Engineer: The target is a cell surface protein from Bacillota: MKKRSIRTGNLFALLTPVLLICAENPIYAATTQTAGSATVSYHVDPAYQVTIPVDTSMRFNETETSYGNIVVEQAQIEDGKCIQVSLLSDLNLKNSNNSKAVIPYQILAQDEAGSRPFTSAQYTKAGEETPLTIAIKKEDWKKAAAGEYADTVTFTISYVDKSE

The starting binder is a nanobody, numbered sequentially along its chain: QVQLVESGGGLVQAGGSLRLSCTASGRGFRILNMAWFRQAPGKEREFLATVIWSNGSTYYMDSVKGRFTISRDKGKNTVYLQMDSLKPEDTAVYYCTAIADVEDPDQYWGQGTQVTVSS

Backbone model:
Amino acid sequence: MKKRSIRTGNLFALLTPVLLICAENPIYAATTQTAGSATVSYHVDPAYQVTIPVDTSMRFNETETSYGNIVVEQAQIEDGKCIQVSLLSDLNLKNSNNSKAVIPYQILAQDEAGSRPFTSAQYTKAGEETPLTIAIKKEDWKKAAAGEYADTVTFTISYVDKSE
Amino acid sequence: QVQLVESGGGLVQAGGSLRLSCTASGRGFRILNMAWFRQAPGKEREFLATVIWSNGSTYYMDSVKGRFTISRDKGKNTVYLQMDSLKPEDTAVYYCTAIADVEDPDQYWGQGTQVTVSS
Repeated sequence: MKKRSIRTGNLFALLTPVLLICAENPIYAATTQTAGSATVSYHVDPAYQVTIPVDTSMRFNETETSYGNIVVEQAQIEDGKCIQVSLLSDLNLKNSNNSKAVIPYQILAQDEAGSRPFTSAQYTKAGEETPLTIAIKKEDWKKAAAGEYADTVTFTISYVDKSE
Repeated sequence: QVQLVESGGGLVQAGGSLRLSCTASGRGFRILNMAWFRQAPGKEREFLATVIWSNGSTYYMDSVKGRFTISRDKGKNTVYLQMDSLKPEDTAVYYCTAIADVEDPDQYWGQGTQVTVSS
């Protein structure tokens, strides 16, 4: 049996950094002064951290490969806001020597209800996660020309209103 | 579903500028983000820039940062790509894409518009 090496998309091609919309500076601490009143106030800036899948290699002829999890590591966020994670890809693994030779694939979200195509999800709490799977149909493996294949998947992580 | 239509491509001399537009249309959808990709002859399709629809936040690949500007007009469901200081290596088919939520979020693509930069 002939073995073929196939490489999957690059996890680190692009993380879209979420600019802190409310990146306000710390407020002044309480003061004691002889000539007036002082206002003591405090602002807690939003903080969140999300882990996305890393580079993943697929074995020839495997129809499903674990890609990794989106994991919300930290979510100290404002009420009415959420963390939006979106995935952008043309969903084709491209041959390194011939960009017209492609293997189509899907990225599937796994949850208790089963699997479904994944493009975007919104999160509000630390500990939330979405397991992802790379799926390639067997017939698409069979049609593939010899060579190395790769794709780059772009993840965006943004802090948005739930109901804008 | 959602349909995306690009416009604004064409032929331009090196150092020139072009503005691409892409309008989303359809029923009962909400745009989450829009982005531009391009595919040069003989090369793979590559991501260029994205805008988050609700808050307008943007991100750019290093290869176009400072020369290209993505923006959106929420009222027209339209994303733009202002391309300045164009180089011959910017010659490609430019594709608009969007993540839009109808019943579930999904990714939609436009047909592409050709940009040719002559030296």

How does it sit?

Analyst: Nothing here is measured in a lab; structures are computed, and each effect is judged from the predicted interface. The nanobody lies across the target's strands. Its F37, I99 and Q107 gather around target L88, while F47 rests on target T154 and I52 on T156 and S158. Binder N33 hydrogen-bonds to target S86, N55 to the backbone of Y159, and the backbone of P105 and D106 to T119.

Engineer: What does N55D+Y59V do in the binder's CDR2?

Analyst: Computed binding goes down sharply, and no reliable pose emerges. N55 bonded to the target's Y159 backbone, while Y59 had no lasting contact. Aspartate adds charge and valine removes a ring, but their effects cannot be separated.

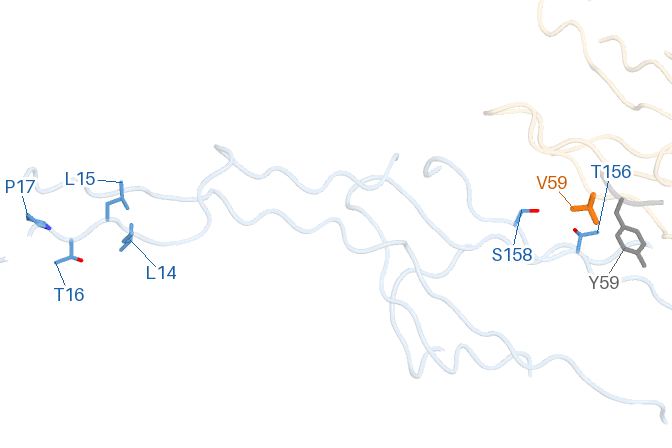
Y59V near target T156 and S158, with the old side chain gray, the new one orange and target residues blue. In every panel, a dashed line is a polar contact in that particular model; the description keeps to bonds found in a majority of the models.

Engineer: And I99F+P105L, in CDR3?

Analyst: That is predicted to diminish binding greatly, leaving the placement uncertain. I99 sat against target L88 and T119, and P105 against S120. A ring may crowd the first site, or losing proline may loosen the loop.

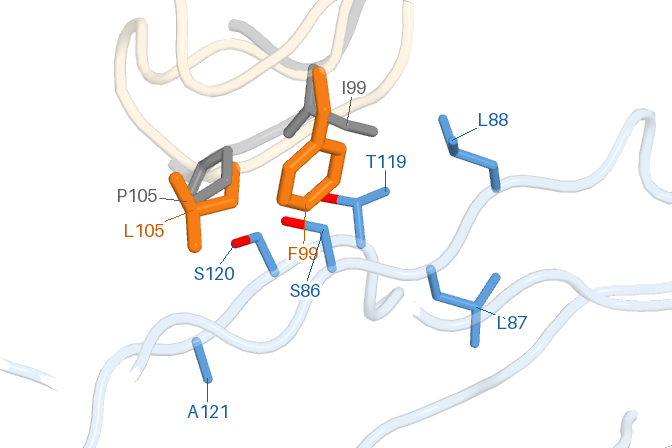
I99F+P105L overlaid on the earlier pose, near target L88, T119 and S120.

Engineer: What about N55V+Y59F+P105D?

Analyst: It is expected to reduce affinity severely, with no dependable pose. Valine lacks the amide N55 could offer the target's Y159 backbone, phenylalanine drops Y59's hydroxyl, and aspartate brings charge toward target S120. Any of these could contribute.

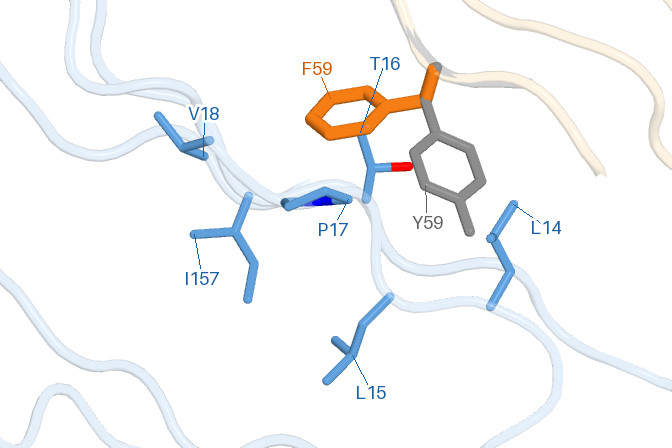
Y59F overlaid on the earlier pose, near target T16, P17 and I157.

Engineer: How does L32F+S54H+N55D fare?

Analyst: Computed binding falls a long way, and the binder finds no settled position. L32 in CDR1 only grazed target Q84 and S120, and S54 lay against E164. Both gain rings that may fit poorly, though N55D could also matter.

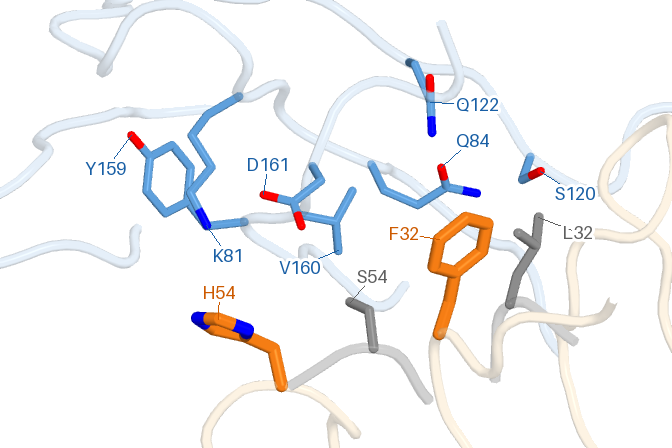
L32F+S54H near target Q84, S120 and D161.

Engineer: Suppose the changes are N33T+I52W+S57L?

Analyst: They are predicted to diminish binding heavily, without a trustworthy pose. Threonine may not reach target S86 as N33 did, and tryptophan may be too bulky for I52's place on T156 and S158. S57 had no regular partner.

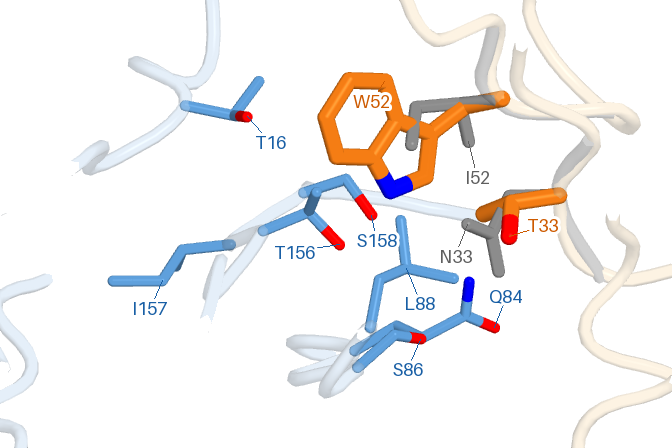
I52W+N33T overlaid on the earlier pose, near target S86, T156 and S158.

Engineer: What happens with N33Q+N55D+P105E?

Analyst: This is expected to enhance affinity, and it replaces the start as the running best. Q33, longer than asparagine, keeps the hydrogen bond to target S86 and also reaches Q84 and T156. D55 trades the Y159 backbone for that of D161 and rests on V160, despite D161's nearby negative charge. E105 hydrogen-bonds to target T119 and S120, whose hydroxyls suit a carboxylate.

Elsewhere, binder R45 gains a salt bridge to target D90, F47 meets L88 and W109 meets S89, while the links of G42 to target S99, E44 to K94 and K74 to E164 disappear. No single change can take the credit, and N55D also appeared in designs that fared badly.

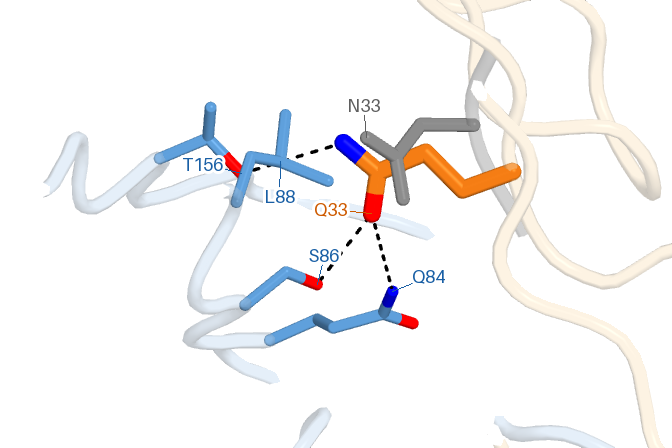
N33Q near target Q84, S86 and T156.

Engineer: From that design, what does I52Y+I99Y+E105H give?

Analyst: Computed binding goes down steeply, and the pose becomes uncertain. I52 sat on target S158 and V160, and I99 on L88 and T119; tyrosines may overfill those sites. Histidine also removes the carboxylate facing T119 and S120.

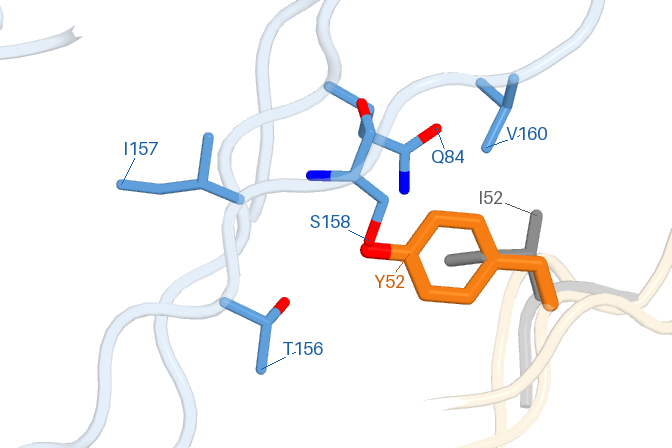
I52Y overlaid on the earlier pose, near target Q84, S158 and V160.

Engineer: And smaller side chains, with I52A+D55S?

Analyst: A large reduction in affinity is expected, with no convincing placement. Binder I52 and D55 both touched target V160, so trimming them may leave it uncovered. Serine may also miss the D161 backbone.

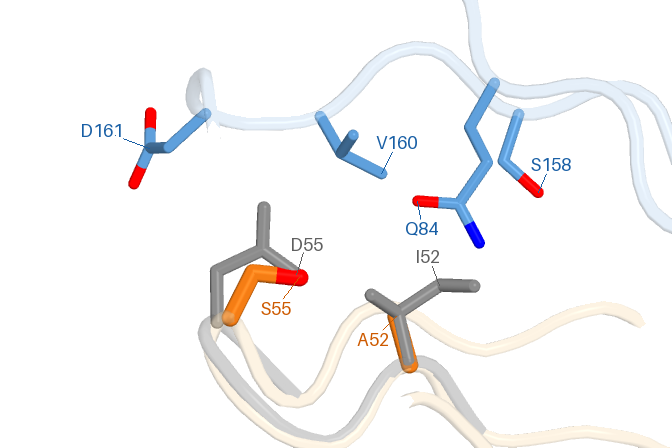
I52A+D55S overlaid on the earlier pose, near target S158, V160 and D161.

Engineer: What about I52P+E105D+D106R?

Analyst: It is predicted to diminish binding greatly, although a pose survives. P52 still lies on target S158 and V160. The shorter D105 still bonds to S120, with a backbone bond to T119, and R106 only brushes T119, as D106 did. Such similar contacts do not explain the drop.

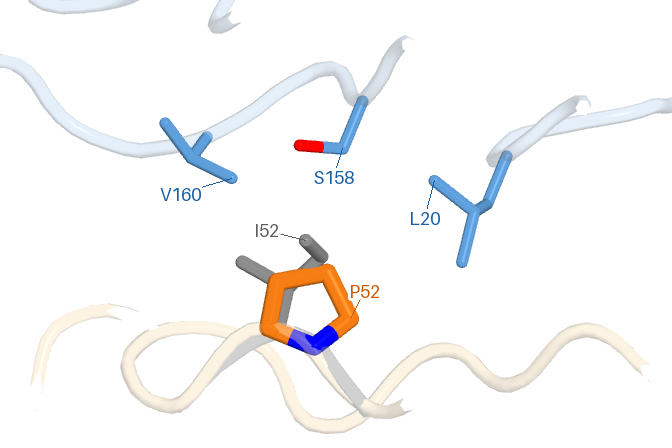
I52P near target S158 and V160, with the old binder overlaid on the new pose.

Engineer: How does A35L+I52V compare?

Analyst: Computed binding goes far down, and no firm pose is found. A35 in CDR1 just touched target L88, where leucine might crowd its neighbors. Valine shortens I52 by a carbon, perhaps loosening its fit on S158 and V160.

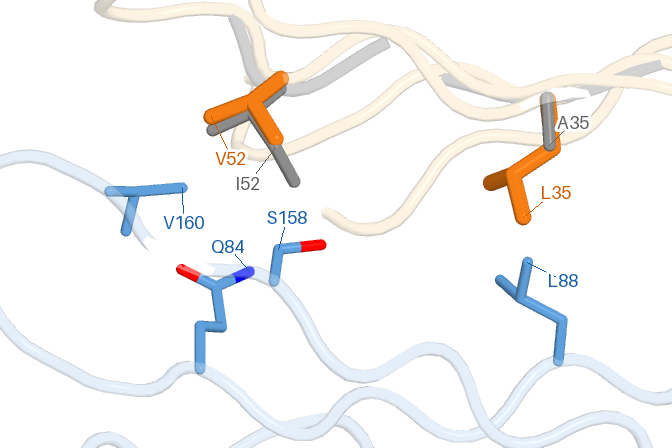
I52V+A35L overlaid on the earlier pose, near target L88, S158 and V160.

Engineer: What comes of S57N+I99P?

Analyst: The pair is expected to reduce affinity markedly, leaving the docking unresolved. S57 only skimmed target Y159 and V160, whereas I99 pressed against L88 and T119. Proline could lose that packing and distort CDR3, making it the likelier suspect.

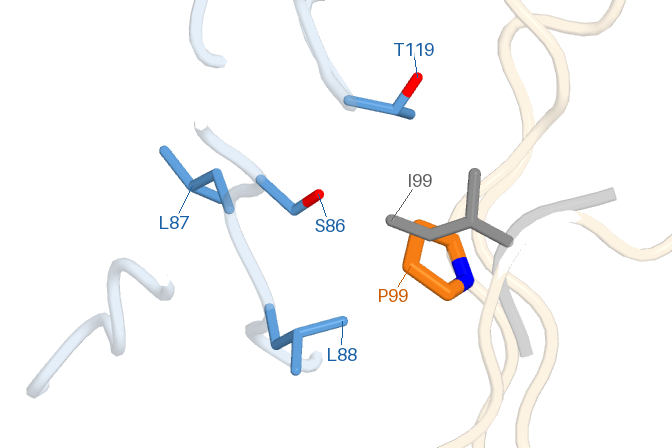
I99P overlaid on the earlier pose, near target L88 and T119.

Engineer: And Q33Y+D55E+E105G?

Analyst: Computed binding plunges, with no credible pose. Tyrosine is unlikely to reproduce Q33's bonds to target Q84, S86 and T156. Glutamate extends the acid beside target D161, and glycine leaves no side chain for T119 and S120.

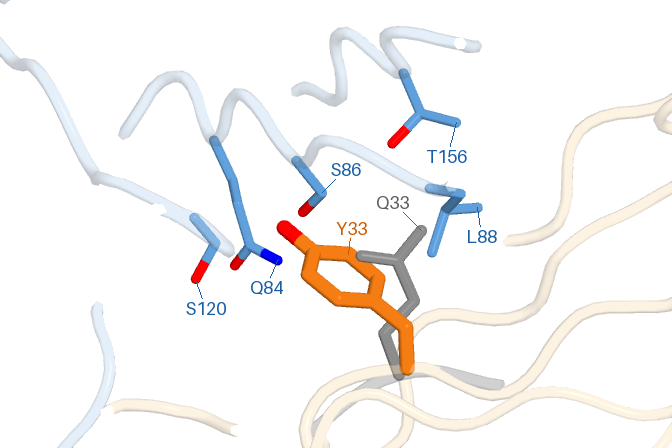
Q33Y overlaid on the earlier pose, near target Q84, S86 and T156.

Engineer: What does Q33T+E105H+D106S do?

Analyst: It is predicted to diminish binding severely, and the placement is unreliable. Threonine is probably too short to span target Q84, S86 and T156, and histidine may not replace E105's bonds to T119 and S120. D106 had only slight contact with T119.

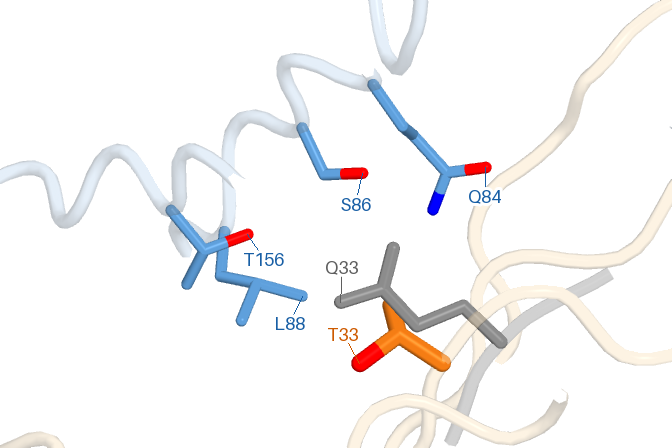
Q33T near target Q84, S86 and T156.

Engineer: How about L32I+D106E?

Analyst: Computed binding goes up, and both changes carry forward in the running best. I32 lightly touches target Q84 and S120, where L32 had no steady contact in the preceding running best. E106 grazes T119 just as D106 did. These contacts hardly explain the gain; the conservative swaps might subtly adjust the loops.

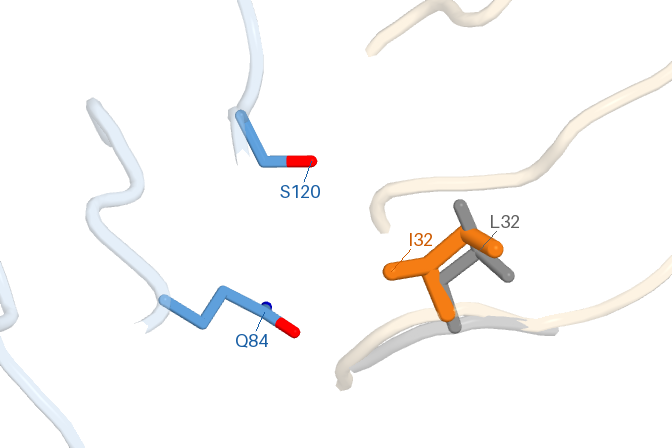
L32I near target Q84 and S120.

Engineer: Building on that, what does I32F+S54D+D55M give?

Analyst: It is expected to reduce affinity greatly, though it retains a pose. F32 loses the light touch on target Q84 and S120, and D54 loses S54's on D161, possibly through charge repulsion. M55 stays on V160 but gives up the bond to D161's backbone. Binder Q33 also lets go of target Q84, I52 of V160, and W109 of the S89 backbone. A new bond from E105 to the S120 backbone apparently cannot compensate.

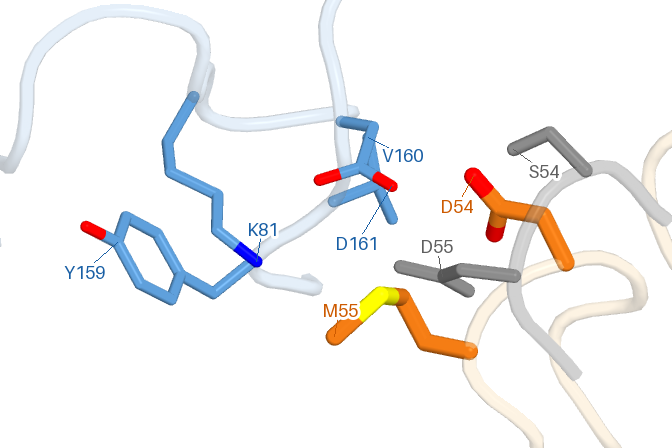
D55M+S54D near target V160 and D161.

Engineer: And Q33N+E105I?

Analyst: Computed binding drops sharply, with no clear pose. In the starting design, asparagine bonded only to target S86, so the links to Q84 and T156 may go. Isoleucine's side chain cannot hydrogen-bond to T119 or S120.

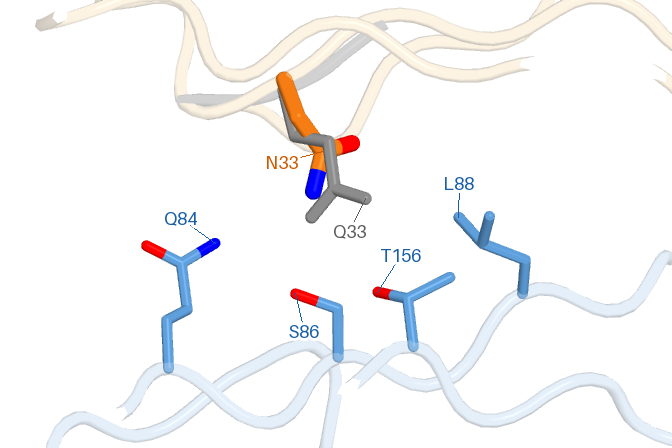
Q33N overlaid on the earlier pose, near target Q84, S86 and T156.

Engineer: What is the effect of S54I+Y59V?

Analyst: It is predicted to boost binding, and it becomes the running best. I54 settles against target D161, which serine only brushed, plausibly adding contact without adding charge. V59 lightly meets I157 and S158, where tyrosine had no steady partner. Binder F47 also gains target T156, and I52 gains Q84. Y59V fared badly alongside N55D in the starting design, so its value may depend on its surroundings.

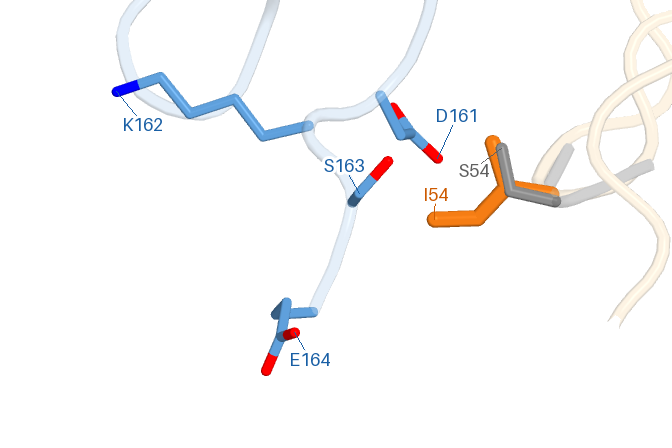
S54I near target D161, K162 and S163.

Engineer: From there, what about T50H+I52Y+Q107E?

Analyst: Computed binding goes down a great deal, and the pose is no longer dependable. Rings may crowd T50's site on target T156 and I52's on Q84, S158 and V160. Q107 lay on target L88 and bonded to the S89 backbone; glutamate loses its hydrogen-bond donor and may be repelled by D90.

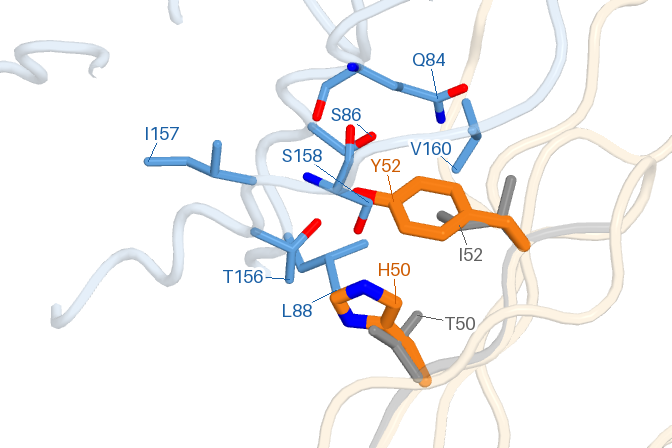
I52Y+T50H overlaid on the earlier pose, near target T156, S158 and V160.

Engineer: Which design is best overall?

Analyst: The one carrying L32I+N33Q+S54I+N55D+Y59V+P105E+D106E. Its predicted binding is far better than the start's, and its interface is modelled with confidence.

Its sequence is: QVQLVESGGGLVQAGGSLRLSCTASGRGFRIIQMAWFRQAPGKEREFLATVIWIDGSTVYMDSVKGRFTISRDKGKNTVYLQMDSLKPEDTAVYYCTAIADVEDEEQYWGQGTQVTVSS

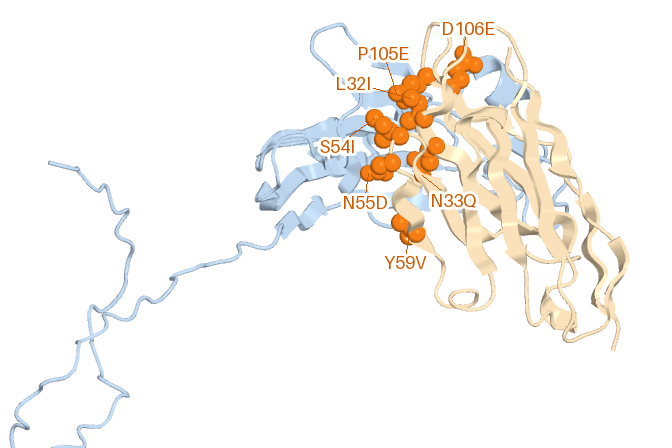
The whole final complex, with the target pale blue, the binder pale orange and side chains that differ from the start as orange spheres.

Engineer: What does this target want from a binder?

Analyst: The predictions favor close packing on its strands, supported by polar side chains with enough reach. Target L88 is covered by binder F37, F47, I99 and Q107, and the strand from T154 to V160 by F47, T50 and I52. Glutamine at binder 33 reaches target Q84, S86 and T156, and glutamate at 105 engages T119 and S120. Around target V160 and D161, the favored pairing is isoleucine at 54 with aspartate at 55, which bonds to the backbone. In the framework, R45 pairs with target D90, W109 holds S89 and D90, and E44 bonds to T152.

The predictions disfavor designs that replace isoleucine at 52 or 99, shorten 33 or 105, or put rings at 32, 33, 50 or 54. Every change came with others, so these are preferences among combinations, and no position's contribution is isolated.